# A nanobody against ChpC, one side chain at a time

The nanobody covered a mixed surface on its target, ChpC: nonpolar strand residues, a long loop offering leucines and exposed backbone, and a helix bearing charged side chains. No experiments were involved, so every structure and binding effect described here is a computational prediction.

Target sequence: MNQAVIEQDGMSRNTPANPTPDSLTGLLLPLSDRTLLLPNVAVAELIAYRNPQVAAGLPQWYLGQVAWRDLRLPLLSFEAASSGEQQPVLGSSARVVVINALGGRPHVKFLALLVQGIPRSVRLDANLAGTAAPLVALELAAVDIGGETARIPDLAGLEEKLADAGLI

Starting nanobody: QVQLVESGGALVQPGGSLRLSCAASGRAVSSLNIRWYRQAPGKEREWVAYIGPEPIFPLYEDSVKGRFTISRDDARNTVYLQMNSLKPEDTAVYYCAARRSGSRSGKDYWGQGTQVTVSS

Computed backbone of the complex, before any changes:
Amino acid sequence: MNQAVIEQDGMSRNTPANPTPDSLTGLLLPLSDRTLLLPNVAVAELIAYRNPQVAAGLPQWYLGQVAWRDLRLPLLSFEAASSGEQQPVLGSSARVVVINALGGRPHVKFLALLVQGIPRSVRLDANLAGTAAPLVALELAAVDIGGETARIPDLAGLEEKLADAGLI
Amino acid sequence: QVQLVESGGALVQPGGSLRLSCAASGRAVSSLNIRWYRQAPGKEREWVAYIGPEPIFPLYEDSVKGRFTISRDDARNTVYLQMNSLKPEDTAVYYCAARRSGSRSGKDYWGQGTQVTVSS
């Protein structure tokens, strides 16, 4: 009765044989020192890395701006924002992931993250195993997926970090 | 600025059930990432369960999976840990901890803990 969830809808209060478990597609984003887990719907697009337009005097985690469609997006290093210091070394497999912004700012619909490879798709369901790995800034939880530890990021917190710095 | 108060800990017999509460104030629980931890005497604190505002399923430590259920009641601003089929090894002080979604510092807020004792 507990987590065999009826899911679902209010019209069909008992379901004698509709046992398709709810699941969702997640993406594992490879960073230089960790892996992030996002729901697929949080990601708008994966694009090739191109050098951002930079400016002096910006925080280490703000890499500059990148063009995407008709927009210019902040390109961010999640791990530098999280750990506090160095930009990652740019690898040959670097990509940019455009994510949907969560802050509710009408003028900020998207952000961009630097990643160090092509995200992998994974199936997530109620069997997803959490782990007790210590969490650092901007991390909400750690999970075990296929023997790998991934981190659920606080992307809303990253956006607030941008706002506090006057960059959005 | 976030305060958490646990309640519901008690002495129960093996096989029994308890529901722990983690009442939040200062922010809506719908904006918090809540984790339950427990610490038995002489042992390190261990993570038990997680619920957050992200569209990710609740998470459980393996030894409690299927027996414990974490849930959120936005109207009461409270997170619950329903504990069924309790065993003596579940005896511990249970803590809830919150990390605010959107927090710039990543700071955790902790409750004071509530004692659960499973004993004949």
């Amino acid at each position: 009765m507990n987590q065999a969830v009826i899911e679902q809808d209010g019209m069909s209060r008992n379901t004698p044989a509709n046992p398709t478990p709810d699941s969702l597609t997640g993406l594992l984003l490879p960073l230089s020192d960790r892996t992030l887990l996002l729901p697929n719907v949080a990601v708008a697009e994966l694009i090739a890395y191109r050098n951002p337009q930079v400016a002096a005097g910006l925080p280490q985690w703000y890499l500059g701006q990148v063009a995407w469609r008709d927009l210019r997006l902040p390109l961010l290093s999640f791990e530098a924002a999280s750990s506090g210091e160095q930009q990652p070394v740019l690898g040959s497999s670097a990509r940019v992931v455009v994510i949907n912004a969560l802050g509710g700012r009408p003028h900020v619909k998207f952000l961009a993250l630097l990643v160090q490879g092509i995200p992998r798709s994974v199936r997530l369901d109620a069997n997803l195993a959490g782990t007790a790995a210590p969490l650092v800034a901007l991390e909400l939880a750690a999970v075990d997926i296929g023997g790998e530890t991934a981190r659920i990021p606080d992307l809303a917190g990253l956006e607030e970090k941008l706002a506090d710095a006057g960059l959005i | 600025q976030v305060q958490l108060v646990e309640s519901g800990g008690a002495l129960v017999q093996p096989g029994g059930s308890l529901r722990l509460s983690c009442a939040a104030s200062g922010r809506a629980v719908s904006s918090l990432n809540i984790r339950w931890y427990r610490q038995a005497p002489g042992k390190e604190r261990e993570w038990v369960a997680y619920i957050g505002p992200e569209p990710i399923f609740p998470l459980y430590e393996d030894s409690v999976k299927g027996r414990f259920t974490i849930s959120r009641d936005d109207a009461r601003n409270t997170v619950y840990l329903q504990m069924n089929s309790l065993k003596p090894e579940d005896t511990a002080v249970y803590y809830c901890a919150a990390r605010r979604s959107g927090s710039r510092s990543g700071k955790d807020y902790w409750g004071q803990g509530t004692q659960v004792t499973v004993s004949s």

Residues are numbered sequentially along each chain, not by an antibody scheme. At the start, the binder's CDR2 lay against target residues including Pro39, Leu124, Leu128 and Val143. Binder Asn33, Tyr50 and Arg99 gathered around target Leu140, while CDR3 reached the helix at target Asp164. Each variant added one mutation to the incumbent, the best design so far, and was compared with it.

## 1. Phe57Tyr

Phe57Tyr, in CDR2, ranked worse than the starting design. The phenylalanine had rested against target Ser23, Leu24 and the loop from Leu124 to Ala126. Tyrosine adds only a hydroxyl, which can be costly to bury without a partner, but the new side chain could not be placed reliably, so the cause remained uncertain.

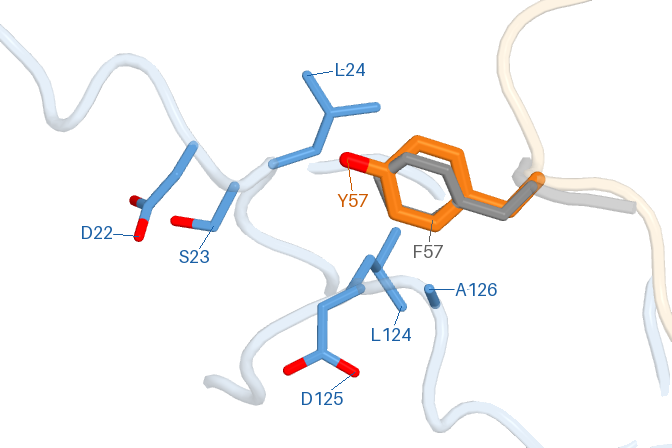
Phe57Tyr, with the old side chain in gray, the new one in orange, and target residues including Ser23, Leu24 and Leu124 in blue. In every panel, a dashed line is a polar contact in that particular model; only those that persist from model to model count as bonds in the text.

## 2. Phe57Ile

Phe57Ile was predicted to be harmful, and the starting design remained the incumbent. Isoleucine kept the position nonpolar but replaced the flat ring beside target Leu24 and Leu124 with a branched chain. Its modelled position was too uncertain to interpret, though hydrophobicity alone was apparently not enough here.

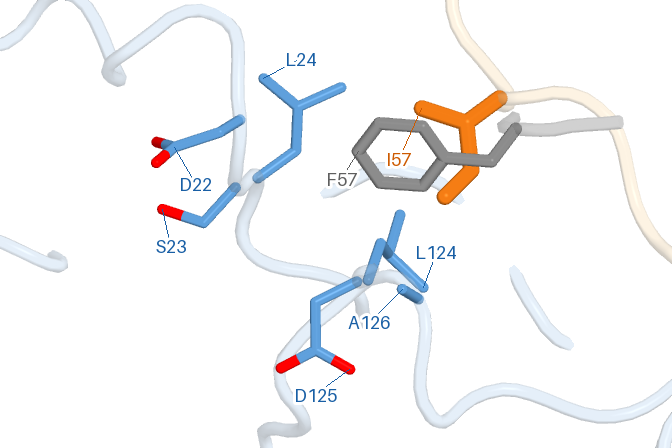
Phe57Ile beside target Asp22 to Leu24 and Leu124 to Ala126.

## 3. Phe57Pro

The Phe57Pro variant was predicted to bind far better and became the incumbent. Proline gave up target Ser23, Leu24 and Ala126, kept Leu124 and Asp125, and reached Leu128. Next door, binder Ile56 gained contact with target Leu124, although binder Gly102 lost its backbone hydrogen bond to target Asp154. Since neither tyrosine nor isoleucine had helped, proline's restricted backbone may have been what mattered, shaping CDR2 to fit the target's leucines.

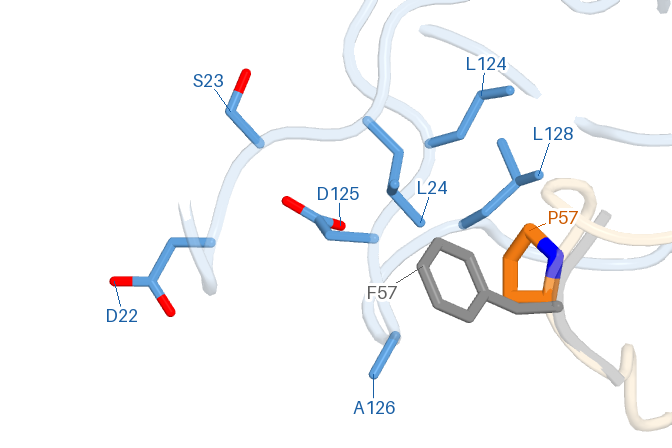
Phe57Pro among target residues including Leu24, Leu124, Asp125 and Leu128.

## 4. Ile56Val

Ile56Val, in CDR2, was expected to reduce affinity sharply and was dropped. Isoleucine had leaned on target Pro39 and Leu124, whereas valine met Ile152 instead, and binder Pro57 lost touch with target Asp125. Valine is only one carbon smaller, so the size of the penalty suggested that this nonpolar patch needed isoleucine's full reach.

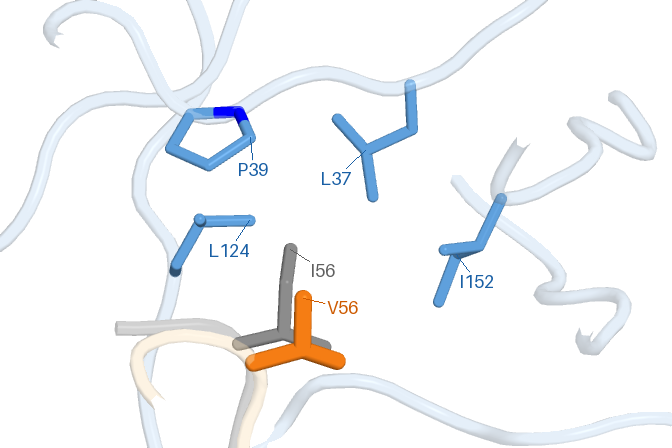
Ile56Val with target Leu37, Pro39, Leu124 and Ile152.

## 5. Ser101Ile

In CDR3, Ser101Ile ranked better and was carried forward. Both side chains only grazed target Asp154 and Ala156, so local contacts did not explain the gain. The binder did shift, however. Its framework Trp47 moved from target Thr131 and Ala132 to Leu128 and Val143, its Tyr50 reached target Ile152, and its Ile56 left target Leu124. Any benefit may therefore have been indirect.

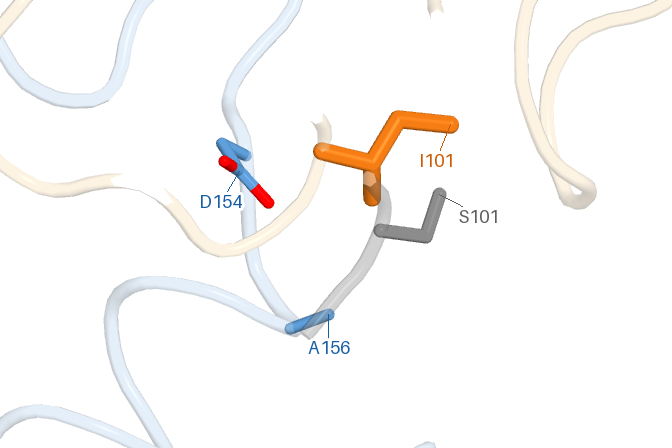
Ser101Ile near target Asp154 and Ala156.

## 6. Arg104Ser

With Arg104Ser in CDR3, the nanobody was predicted to bind worse, so arginine stayed. Serine still touched target Lys161, but the salt bridge to target Asp164 was gone. Packing also rearranged around binder Trp47 and CDR2, yet the simplest reading was that a short, neutral side chain could not replace a long, positive one at the helix.

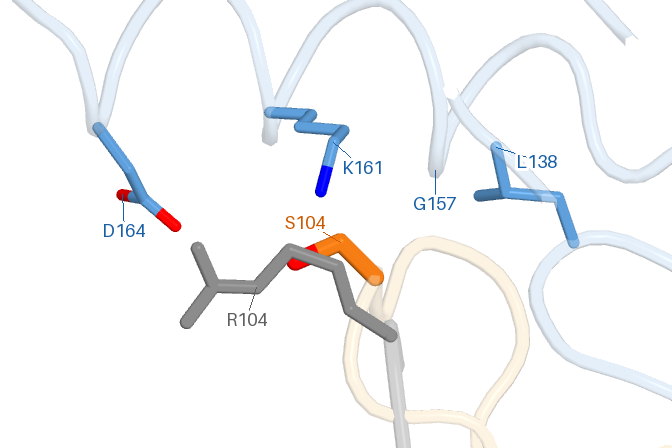
Arg104Ser with target Leu138, Gly157, Lys161 and Asp164.

## 7. Asn33Ala

Asn33Ala, in CDR1, was predicted to be helpful and joined Pro57 and Ile101 in the incumbent. Asparagine had both touched target Leu140 and hydrogen-bonded to its backbone; alanine kept only the packing. Binder Trp47 returned to target Thr131 and Ala132, binder Ile56 regained target Leu124, and binder Tyr50 left target Ile152. Perhaps the hydrogen bond had not repaid the cost of stripping water from an amide beside a leucine.

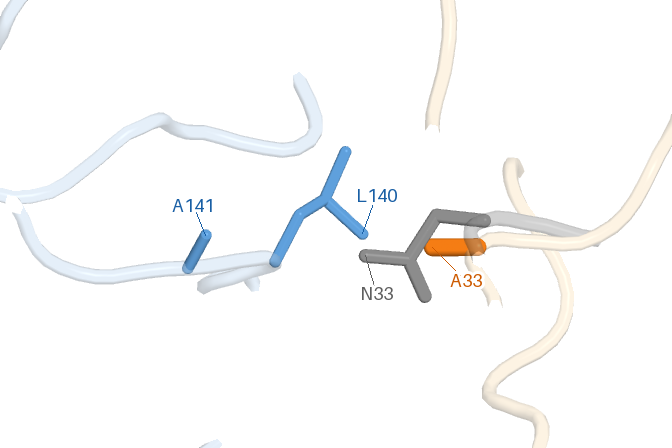
Asn33Ala next to target Leu140 and Ala141.

## 8. Lys107Glu

Lys107Glu ranked about the same as the incumbent and was not adopted. Neither side chain at this CDR3 position made a lasting contact with ChpC, which probably explained why even a reversal of charge mattered so little.

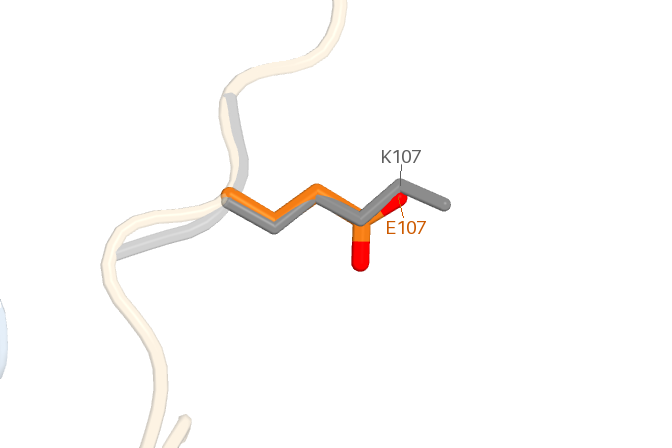
Lys107Glu, with no target residue near enough to be drawn.

## 9. Ser103Tyr

Ser103Tyr, in CDR3, was predicted to be harmless but offered no advantage, and serine stayed. Like serine, tyrosine merely brushed target Leu138, Asp154 and Gly157. Binder Ile101 settled against target Leu140, but the added ring itself seemed to find no surface to bury.

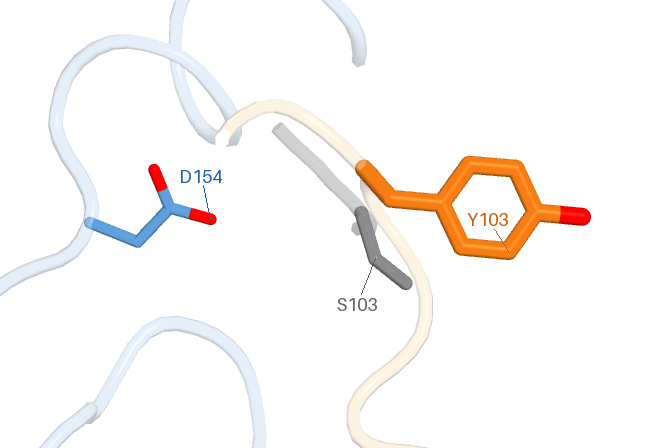
Ser103Tyr near target Asp154.

## 10. Ile101Tyr

Ile101Tyr ranked far worse, leaving the incumbent in place. Isoleucine had only skimmed target Leu140, Asp154 and Ala156, while tyrosine pressed against them and reached the target's Leu102. More contact did not mean a better fit. The rigid ring may have crowded the site or shielded the Asp154 carboxylate from water.

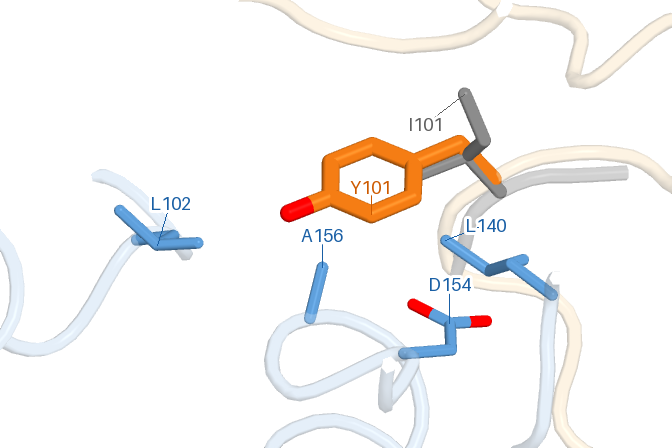
Ile101Tyr with target Leu102, Leu140, Asp154 and Ala156.

## 11. Ser105Phe

Predicted affinity was essentially unchanged by Ser105Phe, which was set aside. This CDR3 serine had made glancing contact with target Ala137 and Leu138, and phenylalanine found no stable partner. Elsewhere, binder Pro55 met target Leu24 and binder Ile101 met target Leu140, without evident benefit.

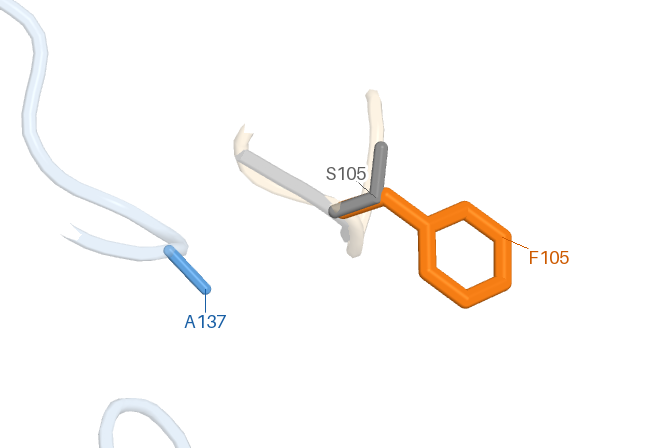
Ser105Phe near target Ala137.

## 12. Leu59His

Leu59His, in CDR2, was expected to reduce affinity, so leucine was retained. Histidine contacted the same target residues, Leu128, Gly130 and Val143, but a polar ring was probably a poorer match for that nonpolar surface. Binder Ile56 also lost target Leu124, and the binder's framework Lys65 lost a hydrogen bond to the backbone of target Ala126.

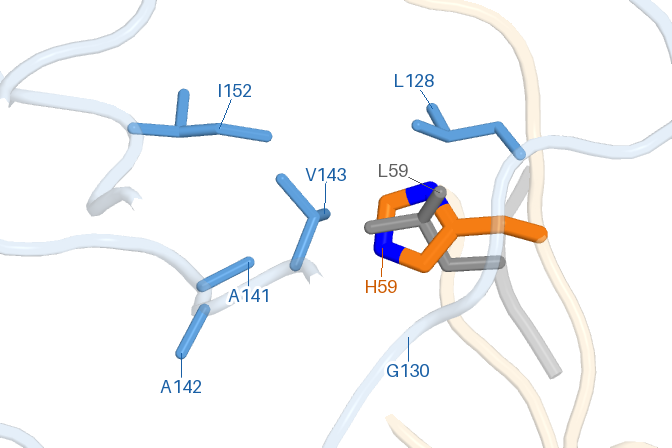
Leu59His among target residues including Leu128, Gly130 and Val143.

## 13. Ser103His

Ser103His was predicted to be neutral, and the incumbent stood. Histidine stayed at the fringe of target Leu138, Asp154 and Gly157, as serine and tyrosine had. The side chain at this position appeared to contribute little.

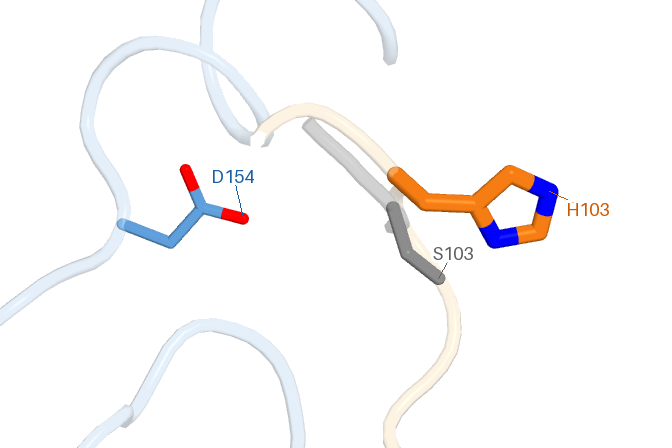
Ser103His near target Asp154.

## 14. Pro55His

The CDR2 mutation Pro55His was predicted to be harmful and was not kept. Histidine preserved proline's contact with target Pro39 and added Val41, and a backbone hydrogen bond formed between binder Tyr60 and target Gly130. Binder Ile56, however, came away from target Leu124. That loss, or the loss of proline's rigidity, may have outweighed the additions.

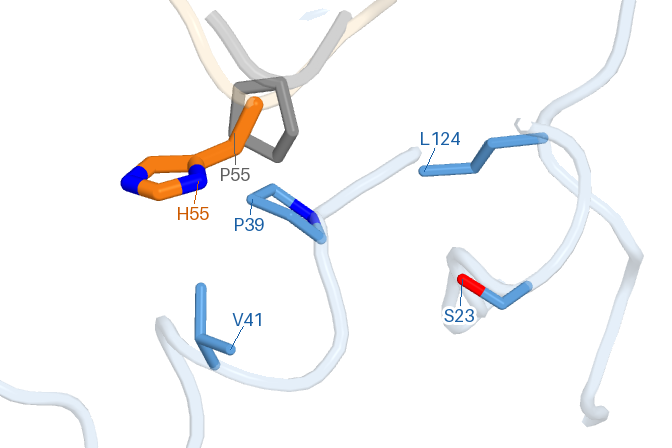
Pro55His with target Ser23, Pro39, Val41 and Leu124.

## 15. Gly102Tyr

The variant carrying Gly102Tyr in CDR3 was predicted to bind far worse and was discarded. In the incumbent, glycine again had its backbone hydrogen bond to target Asp154. Tyrosine kept that bond and added packing against target Ala156 and Glu160, so lost contacts were not the explanation. The loop may have needed glycine's backbone freedom, or lacked room for a ring so near the helix.

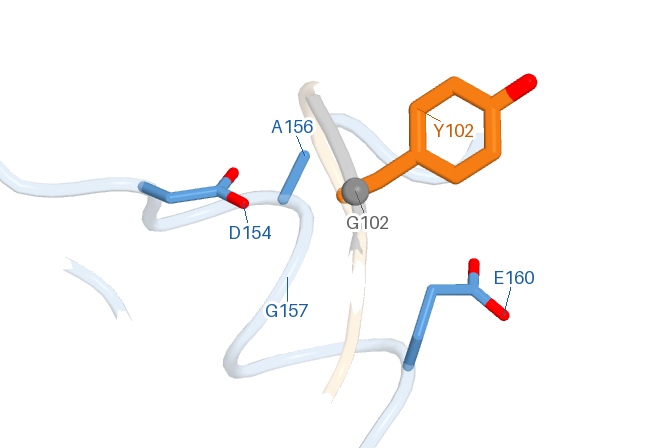
Gly102Tyr beside target Asp154, Ala156, Gly157 and Glu160.

## 16. Ile101Arg

Ile101Arg ranked worse, and isoleucine stayed. Arginine lay against target Ala156, which isoleucine had hardly reached. Among other shifts, binder Arg104 traded its contact with target Lys161 for a salt bridge to Glu160, while binder Tyr50 and Pro57 lost target Leu140 and Leu128, respectively. Together with serine and tyrosine, this suggested a preference for a moderately sized, nonpolar side chain.

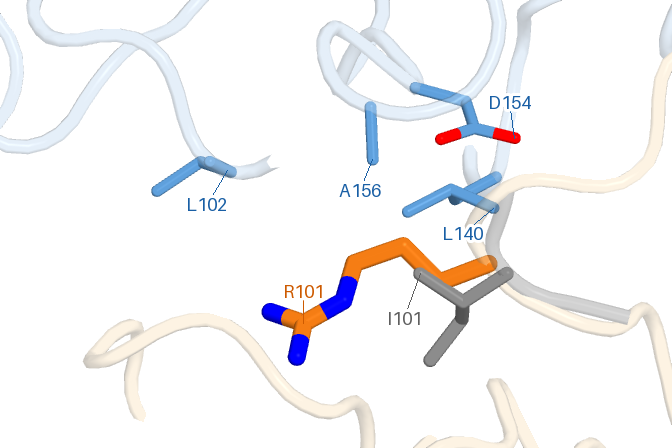
Ile101Arg with target Leu102, Leu140, Asp154 and Ala156.

## 17. Ser105Tyr

Ser105Tyr ranked level with the incumbent and was not taken up. Serine had lightly touched target Ala137 and Leu138, and tyrosine only grazed Ala137. As with phenylalanine, an aromatic ring seemed to have little to do at this edge of the interface.

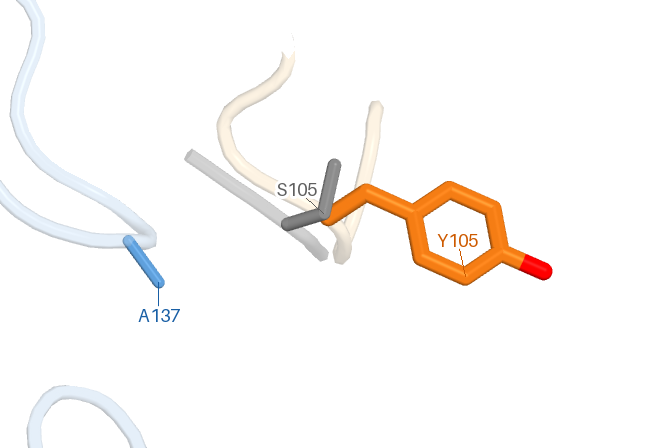
Ser105Tyr near target Ala137.

## The best design

The best design carried Asn33Ala, Phe57Pro and Ser101Ile. It ranked far better than the start, and its interface was predicted with confidence.

Final nanobody: QVQLVESGGALVQPGGSLRLSCAASGRAVSSLAIRWYRQAPGKEREWVAYIGPEPIPPLYEDSVKGRFTISRDDARNTVYLQMNSLKPEDTAVYYCAARRIGSRSGKDYWGQGTQVTVSS

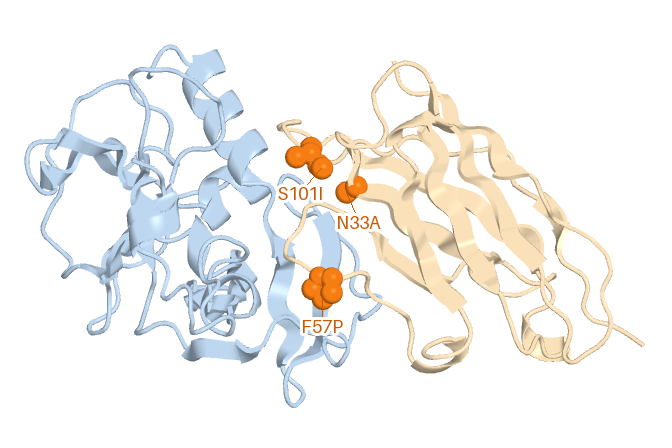
The final complex, with ChpC in pale blue, the nanobody in pale orange, and the side chains changed by Asn33Ala, Phe57Pro and Ser101Ile as orange spheres.

## What ChpC wants from a binder

The predictions favored a closely fitted, nonpolar CDR2. Pro55 sat on target Pro39, Ile56 reached target Leu37, Pro39, Leu124 and Ile152, Pro57 met target Leu124 and Leu128, and Leu59 covered target Leu128, Gly130 and Val143. Against target Leu140, alanine was preferred to asparagine at binder position 33.

In CDR3, they favored a medium-sized aliphatic residue at 101, glycine at 102, and arginine at 104 to pair with target Asp164. Binder positions 103, 105 and 107 tolerated the mutations tried. Binder Arg35, Trp47 and Tyr50 supplied further packing, and Lys65 and Arg99 hydrogen-bonded to the target's loop backbone, though none of these was varied.

The changes to avoid, by these predictions, were above all shortening binder Ile56 and placing tyrosine at 101 or 102. Histidine at 55 or 59, an aromatic residue or isoleucine at 57, arginine at 101 and serine at 104 were also disfavored. Fit and loop shape appeared to matter more than added contact.